Biochemist: The target is an Ada DNA repair metal-binding domain-containing protein from Nitrosopumilaceae: MYHASQIFGGLKMAGYLGDAKSKLVHHLACKKKECDIYNIDMKHRQYFTPDILEQATNQGFIPCKFCIQH

The starting binder is an antibody Fv: VH: EVQLVESGGGLVKPGGSLRLSCAASGFTFSNYAMNWVRQAPGKGLEWVGRILTKANGGPTDYAAPVKGRFTISRDDSKNTLYLQMNSLKSEDTAVYYCTTYDYSISPKSYKDYWGQGTLVTVSS VL: QSVLTQPPSVSGAPGQRVTISCTGSSSNIGGLYYVYWYQQLPGTAPKLIIYGDINRASGVPDRFSASKSGPSASLAITGLQAEDEADYYCQSFDTSRGGAVVFGTGTKVTVL

Backbone model:
């Protein structure tokens, strides 16, 4: 199941980005230099529907400690 | 109420095979990543592997000692996680647990559920 | 590089404070991943007690606390009680192995 925004390529900014290699999930609005998000290979980038943290963590993605805090 | 119930453990000779099952209930199984974790008698916890959701394509990852010998699969229509164990060795003797993939940073969001475990004994 | 190092055992009298260290590396605790702590009472499955480096799971008494500094983490139990006698494990993930799950070697807490 896909959000319309993901199907049609970026009509709105995604909130969360998963990295299938490291299994990390990042909060894009809160990203830090340490997250190194721009170096994640395109083939490893994952988006979530709904675009919320619980969707990512339920699917097995691990919160990055720099951009996802309590 | 969430329940995870492992089954299929038993005695098996070295080189043999065994298939473990984990029956899940009380949550929408298809939405959650799952782990296998084992514990040899009197020893510590050791991660065996994981399987993510079918929404992610169902990818699996394995710890080095079991890679190539063990296969994790899931059947979302039966709410069941599986561990196929081939080419078993004595060091595979352990209680095997299925667990949810709990990486939440919120007490209401985390999924820290473990089954009771099933014992696998590999002995000649 | 796939294990977090803990002391094999620690002990204390009732009411005392014990601490359990957990030492990893920059690819796990020292990197992008949080630390988690589990309690395993004899004959039972492990139970999560600390998540996200420092936060107590629901129902965990405030005498349990945790801290983290660089590649190291620590669990402290104050006001030690007989019911705290258990095995304790730290847990994180390792980026050098694709986010593989890494457990600590485990620490047996004995109440004297």
């Amino acid at each position: 199941m896909y959000h319309a925004s993901q199907i049609f390529g970026g009509l709105k900014m995604a909130g969360y980005l998963g990295d299938a290699k490291s299994k990390l999930v990042h909060h894009l609005a809160c990203k830090k230099k340490e997250c190194d998000i721009y170096n994640i290979d395109m083939k490893h980038r994952q988006y979530f529907t709904p675009d919320i943290l619980e969707q990512a963590t339920n699917q097995g993605f691990i919160p990055c400690k720099f951009c996802i805090q309590h | 109420e969430v329940q995870l119930v492992e089954s299929g453990g038993g005695l098996v000779k070295p080189g043999g095979s065994l298939r473990l099952s984990c029956a899940a209930s009380g949550f929408t199984f298809s939405n959650y990543a799952m782990n296998w974790v084992r514990q040899a008698p009197g020893k510590g916890l050791e991660w065996v592997g994981r399987i993510l959701t079918k929404a992610n394509g169902g990818p699996t990852d394995y710890a080095a000692p079991v890679k190539g010998r063990f296969t994790i699969s899931r059947d979302d229509s039966k709410n069941t996680l599986y561990l196929q164990m081939n080419s078993l060795k004595s060091e595979d003797t352990a209680v095997y647990y299925c667990t949810t993939y709990d990486y939440s940073i919120s007490p209401k969001s985390y999924k820290d559920y473990w089954g009771q475990g099933t014992l696998v004994t590999v002995s000649s | 590089q796939s294990v977090l190092t803990q002391p094999p055992s620690v002990s204390g009298a009732p009411g005392q404070r014990v601490t359990i260290s957990c030492t990893g590396s920059s690819s796990n605790i020292g990197g992008l991943y949080y630390v988690y702590w589990y309690q395993q009472l004899p004959g039972t499955a492990p139970k999560l007690i600390i998540y996200g480096d420092i936060n107590r799971a629901s129902g965990v008494p405030d005498r349990f606390s945790a801290s983290k500094s660089g590649p190291s983490a620590s669990l402290a139990i104050t006001g030690l009680q007989a019911e705290d006698e258990a095995d304790y494990y730290c847990q994180s993930f390792d980026t050098s192995r694709g986010g593989a799950v890494v457990f600590g070697t485990g620490t047996k807490v004995t109440v004297l």

Where do they meet?

Structural biologist: The heavy chain lies against target Lys23 and the helix carrying Glu54, Asn58 and Gln59. The light chain covers target Leu24 and much of the stretch from Ile62 to His70. Numbering is sequential along each chain, with no antibody scheme. All structures and effects here come from computation, not experiment.

Biochemist: The first design pairs heavy-chain Ala55→Phe with light-chain Tyr34→Val. The alanine grazes target Gln59, while the tyrosine, in CDR-L1, rests on target Pro63 and Lys65 and hydrogen-bonds to the Ile68 backbone. Should these changes go into affinity maturation?

Structural biologist: No; they are predicted to undermine binding severely. No reliable pose emerges, so there are no new contacts to read. Valine lacks tyrosine's reach and hydroxyl, which makes it a plausible culprit, but the bulky phenylalanine could also contribute.

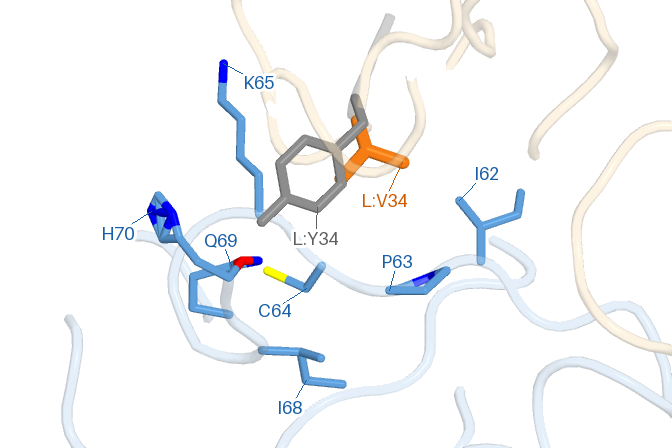
Light-chain Tyr34→Val, with the old side chain gray, the new one orange, and target residues including Pro63, Lys65 and Ile68 blue. Each close-up shows one of several predicted models, with close polar atoms joined by dashes; a bond that most other predictions lack is treated as absent in the text.

Biochemist: Light-chain Leu32 nestles against target Leu24, Cys64 and Phe66, and its backbone bonds to that of target Lys65. Can a Leu32→Glu design out-bind the baseline?

Structural biologist: No, it falls far short in the predictions, again without a dependable pose. That patch is largely hydrophobic, and a carboxylate probably gives up water there for little in return. The starting design remains the baseline.

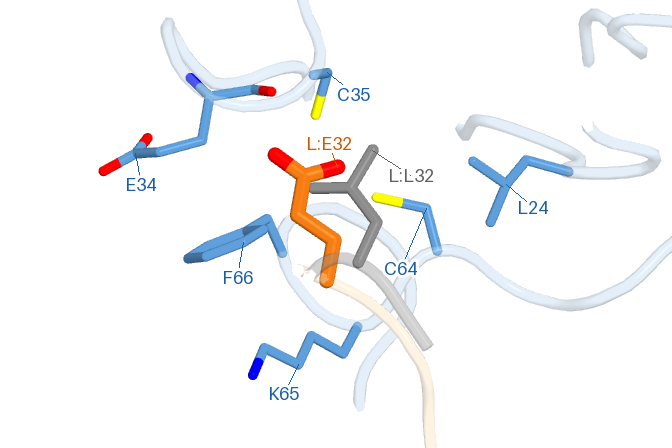
Light-chain Leu32→Glu laid onto the earlier design's pose, near target Leu24, Glu34, Cys64 and Phe66.

Biochemist: Heavy-chain Ser104, in CDR-H3, skims target Thr57, and light-chain Gly98, in CDR-L3, just reaches target Lys21, Ser22 and Lys23. Do Ser104→Asn and Gly98→Asp together loosen the hold on the target?

Structural biologist: No, the predicted hold becomes firmer, and both enter the baseline. The aspartate forms a salt bridge with target Lys21, while the asparagine only brushes target Glu54 and Thr57. Light-chain Leu32 and Tyr34 gain contacts with target Glu34 and His70, respectively, and heavy-chain Ile105 loses target Gln69. The charge pair is a tempting explanation, but the changes arrive together, so neither can claim the gain.

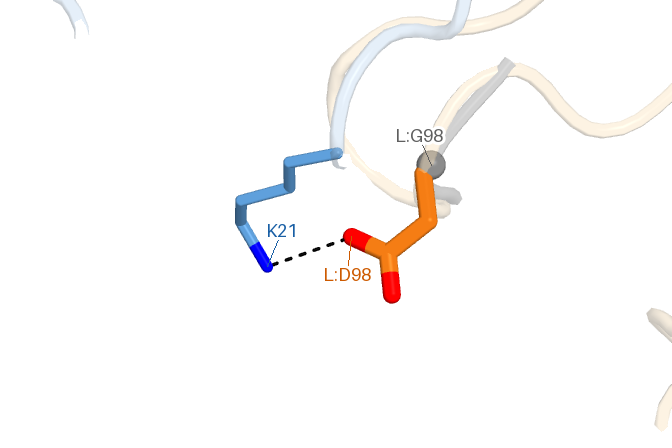
Light-chain Gly98→Asp beside target Lys21.

Biochemist: Heavy-chain Asn31 lightly touches target Asn58 and Gln59, and the backbone of light-chain Gly31 hydrogen-bonds to target Lys65. Do Asn31→Thr and Gly31→Thr make this a better binder?

Structural biologist: No, a worse one as modelled, so neither stays. Each threonine keeps its predecessor's contacts, but light-chain Ile29 loses a backbone hydrogen bond to target Lys65. A branched residue in place of glycine may shift CDR-L1, though the heavy-chain change could share the blame.

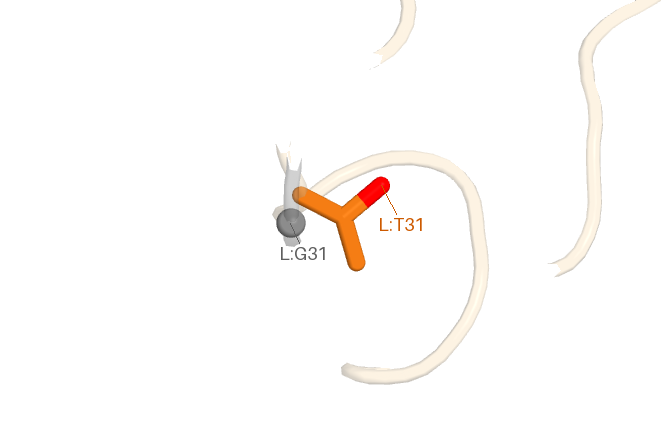
Light-chain Gly31→Thr, with no target residue close enough to draw.

Biochemist: What about light-chain Gly31→Asp alone, at that same backbone contact with target Lys65? Does it belong in the maturation round?

Structural biologist: No; it is expected to weaken binding, and glycine stays. The backbone hydrogen bond survives, so the contacts don't explain the loss.

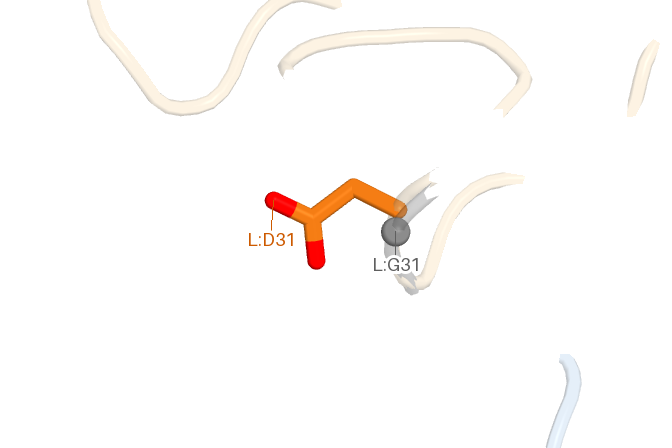
Light-chain Gly31→Asp, with no target residue within drawing range.

Biochemist: Heavy-chain Thr53, in CDR-H2, leans on target Gln59. Can Thr53→Ile out-bind the baseline?

Structural biologist: Yes, the predictions say it can, and it becomes the baseline. Isoleucine lies against the same glutamine, while heavy-chain Asn56 stops packing there. It keeps threonine's branched shape with more hydrocarbon, which may better cover the glutamine's methylene groups.

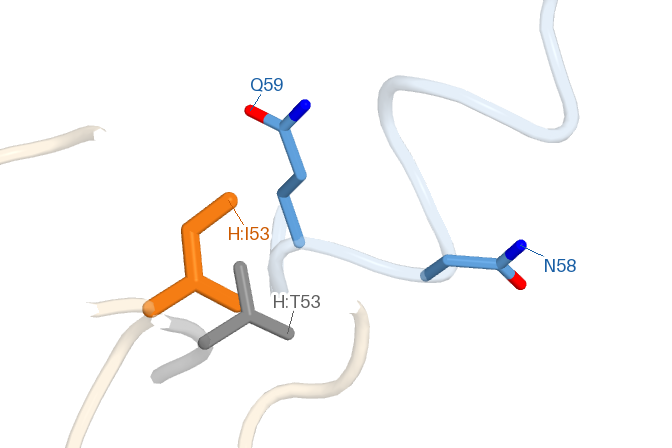
Heavy-chain Thr53→Ile with target Asn58 and Gln59.

Biochemist: In CDR-H3, heavy-chain Tyr101 now just grazes target Asn58, and heavy-chain Asp102 has no consistent partner. Do Tyr101→Met and Asp102→Asn reduce the antibody's hold?

Structural biologist: No, the computed hold tightens, and both are carried forward. The methionine makes no lasting contact, but the asparagine settles against target Thr57, hydrogen-bonding to its backbone and side chain and to target Asn58. Heavy-chain Asn104 also reaches target Leu53, and heavy-chain Lys111 forms a salt bridge with target Glu54. An amide can donate hydrogen bonds as well as accept them, and shedding a negative charge may suit a helix bearing glutamate. The methionine might help indirectly by letting the loop resettle.

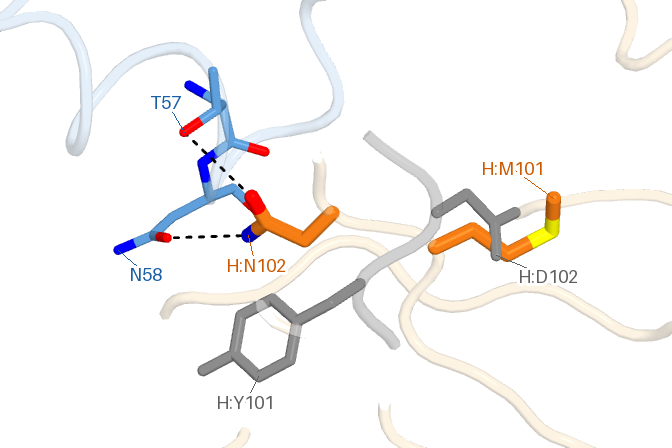
Heavy-chain Tyr101→Met and Asp102→Asn with target Thr57 and Asn58.

Biochemist: Heavy-chain Ile105 sits among target Leu53, Pro63, Ile68 and His70. Does Ile105→Val improve the binder?

Structural biologist: No, it is predicted to be about the same, so isoleucine stays. Valine, one carbon shorter, keeps none of those contacts steadily. They apparently contribute less than the structure suggests.

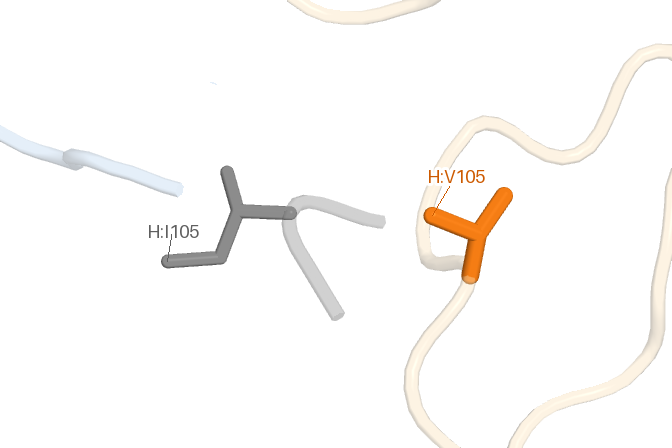
Heavy-chain Ile105→Val, with the old binder laid onto the new pose and no target residue near enough to show.

Biochemist: Heavy-chain Tyr103 makes glancing contact with target Thr57 and Pro63. Should Tyr103→Phe go into maturation?

Structural biologist: It's optional; predicted binding seems unaffected, and the baseline keeps tyrosine. Phenylalanine brushes the same residues, although light-chain Asn55 no longer rests on target His70. The hydroxyl looks dispensable.

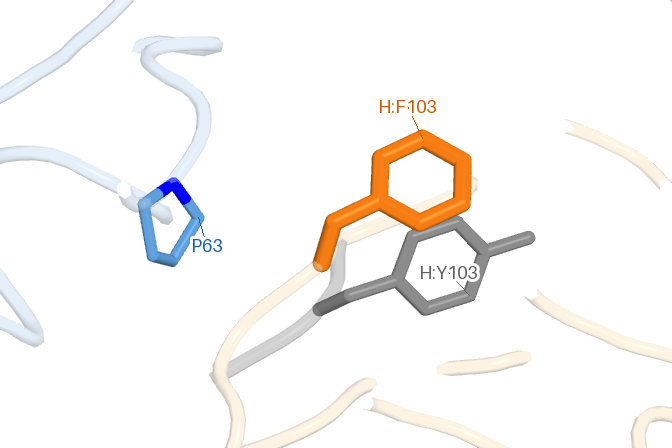
Heavy-chain Tyr103→Phe near target Pro63.

Biochemist: Light-chain Asp98 has that salt bridge to target Lys21. Can Asp98→Glu bind better than the baseline?

Structural biologist: No, it ties in the modelling, and aspartate remains. The longer glutamate still lies against the lysine but loses the salt bridge, which suggests the bridge itself is worth little.

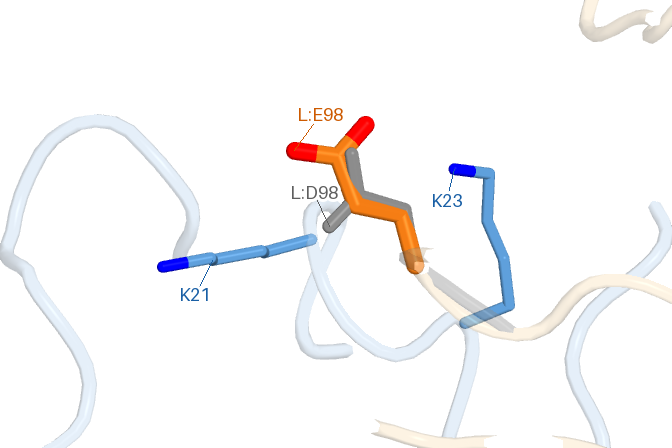
Light-chain Asp98→Glu with target Lys21 and Lys23.

Biochemist: Take light-chain Tyr34→Asp with light-chain Asp98→Ile. The tyrosine now contacts target Pro63, Lys65 and His70 and bonds to the Lys65 and Ile68 backbones, while the aspartate pairs with target Lys21. Is the hold reduced?

Structural biologist: Yes, the predicted hold is greatly reduced, and both are dropped. There is no trustworthy pose to inspect. Both designs with a short side chain at light-chain position 34 fare badly, so reach may matter there, though each carries a second change.

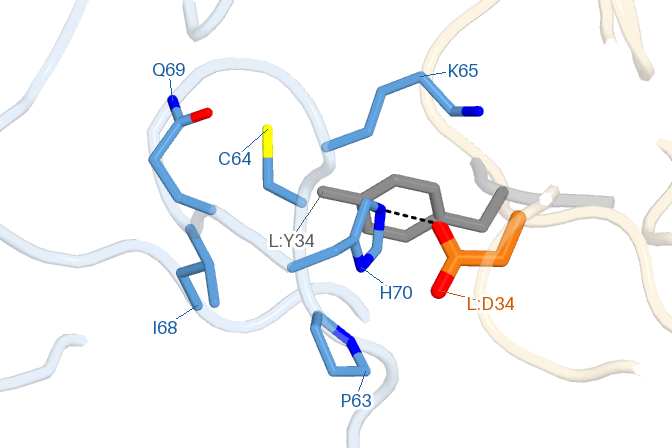
Light-chain Tyr34→Asp with target residues including Pro63, Lys65, Ile68 and His70.

Biochemist: Heavy-chain Asn104 touches target Leu53, and light-chain Gly31 still bonds to target Lys65. Does combining Asn104→Ser with Gly31→Asp give a better binder?

Structural biologist: No, computed binding is about level, and the baseline stands. The serine skims target Thr57, and the aspartate trades the backbone bond for contact with target Phe66. Heavy-chain Asn102 lets go of target Thr57, while heavy-chain Tyr103 settles onto target Thr57 and Gly60, and heavy-chain Asn56 onto target Gln46. Since this aspartate was harmful alone in an earlier baseline, its cost seems to depend on its surroundings.

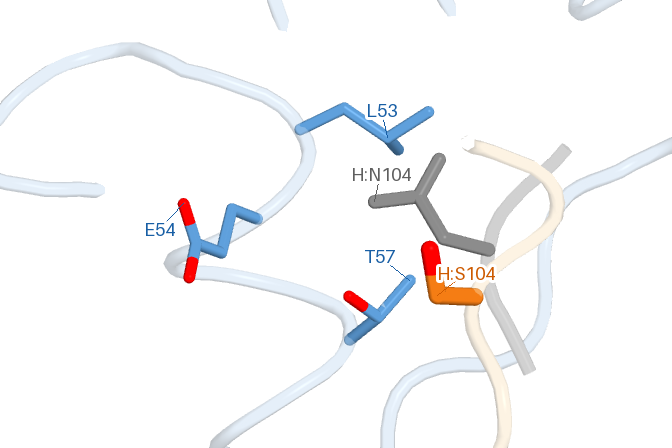
Heavy-chain Asn104→Ser with target Leu53, Glu54 and Thr57.

Biochemist: Heavy-chain Gly58 has no regular target contact, whereas light-chain Asp98 meets target Lys21. Should Gly58→Ala and Asp98→Gly join the maturation round?

Structural biologist: They're optional; binding is expected to stay much the same, and neither is adopted. The alanine finds no steady partner, and the glycine only grazes target Lys21, Ser22 and Lys23. Again the salt bridge looks expendable, which cautions against crediting it for the earlier gain.

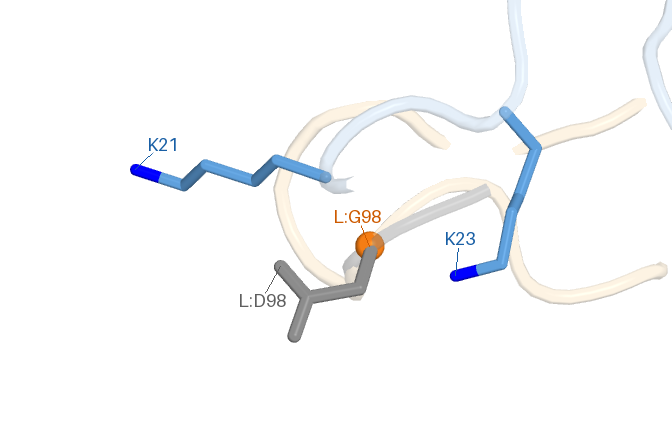
Light-chain Asp98→Gly with target Lys21 and Lys23.

Biochemist: Light-chain Leu32 contacts target Leu24, Glu34, Cys64 and Phe66, and light-chain Tyr34 spans the target from Pro63 to His70. Can Leu32→Ile with Tyr34→Arg out-bind the baseline?

Structural biologist: No, the prediction is a tie, so the baseline is unchanged. Isoleucine keeps target Leu24, Cys64 and Phe66 and the backbone bond to Lys65. Arginine lies along target Lys65 and hydrogen-bonds to the backbones of Pro63, Cys64 and Ile68. Each probably preserves what matters: a hydrophobic side chain at the first position and a long hydrogen-bond donor at the second.

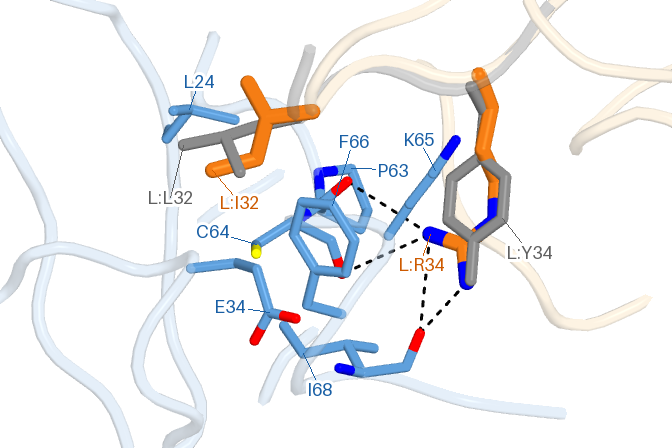
Light-chain Leu32→Ile and Tyr34→Arg with target residues including Leu24, Pro63, Cys64, Lys65, Phe66 and Ile68.

Biochemist: Light-chain Asn55, in CDR-L2, touches and hydrogen-bonds to target His70, and light-chain Gly31 has its bond to target Lys65. Do Gly31→Arg and Asn55→Arg weaken the hold?

Structural biologist: No, the modelled hold is essentially unaffected, and neither is kept. Light-chain Arg55 retains the histidine contacts, and light-chain Gly52 adds a backbone bond there. Light-chain Arg31 merely brushes target Glu34, Lys65 and Phe66. Light-chain Leu32 loses target Glu34 and Cys64, and light-chain Tyr34 loses target Pro63, so gains and losses may cancel.

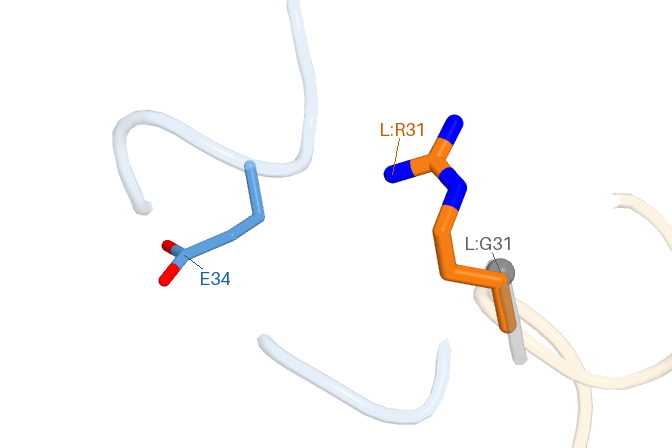
Light-chain Gly31→Arg near target Glu34.

Biochemist: Heavy-chain Asn102 bonds to target Thr57 and Asn58, and light-chain Leu32 covers the patch around target Phe66. Do Asn102→Asp and Leu32→Glu make a better binder?

Structural biologist: No, a far worse one by prediction, and both are rejected. The aspartate keeps only a hydrogen bond to target Thr57. The glutamate sits against target Leu24, Cys64 and Phe66 with its backbone bond intact, while light-chain Tyr34 loses its bond to the target Lys65 backbone. Charge on a hydrophobic patch is a likely cause, since this glutamate was very damaging alone, and losing the amide may add to the cost.

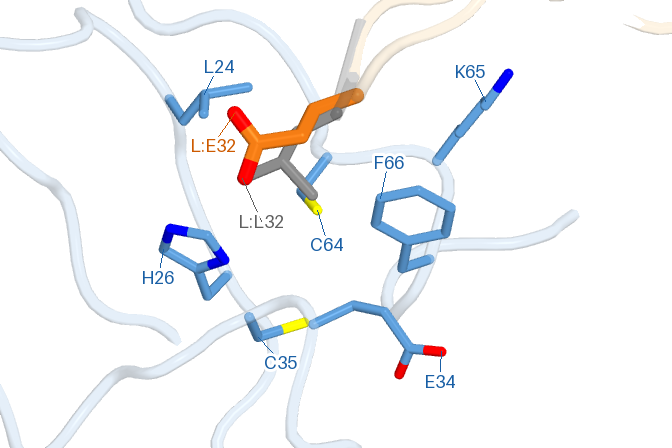
Light-chain Leu32→Glu with target residues including Leu24, His26, Glu34, Cys64 and Phe66.

Biochemist: Which design comes out best overall?

Structural biologist: The one carrying heavy-chain Thr53→Ile, Tyr101→Met, Asp102→Asn and Ser104→Asn, plus light-chain Gly98→Asp. It is predicted to bind far better than the start, with a confidently modelled interface.

Its sequence is: VH: EVQLVESGGGLVKPGGSLRLSCAASGFTFSNYAMNWVRQAPGKGLEWVGRILIKANGGPTDYAAPVKGRFTISRDDSKNTLYLQMNSLKSEDTAVYYCTTMNYNISPKSYKDYWGQGTLVTVSS VL: QSVLTQPPSVSGAPGQRVTISCTGSSSNIGGLYYVYWYQQLPGTAPKLIIYGDINRASGVPDRFSASKSGPSASLAITGLQAEDEADYYCQSFDTSRDGAVVFGTGTKVTVL

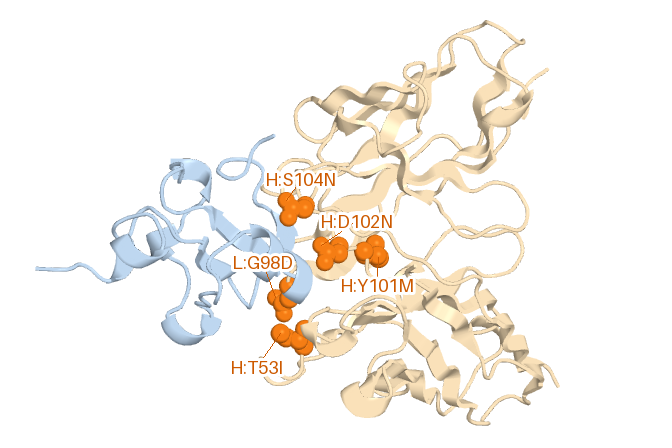
The whole final complex, with the target pale blue, the binder pale orange, and side chains that differ from the start as orange spheres.

Biochemist: So what does this target want from a binder?

Structural biologist: In the light chain, the predictions favor an aliphatic residue at position 32, against target Leu24, Cys64 and Phe66, and a long donor such as tyrosine or arginine at 34, reaching the target backbone around Ile68. Glycine is the safest choice at light-chain 31, where replacements at best break even alongside another change.

In the heavy chain, they favor isoleucine at 53, against target Gln59, and a neutral amide at 102, bonding to target Thr57 and Asn58, with methionine accompanying it at 101. Heavy-chain 103 and 105 tolerate trimming, and light-chain 98 can do without its salt bridge. Other contacts, such as light-chain Tyr33 and Phe93 on target Ile62, persist but are untested.

Above all, the predictions argue against a carboxylate on the hydrophobic patch and, less certainly because those changes came in pairs, against short side chains at light-chain 34.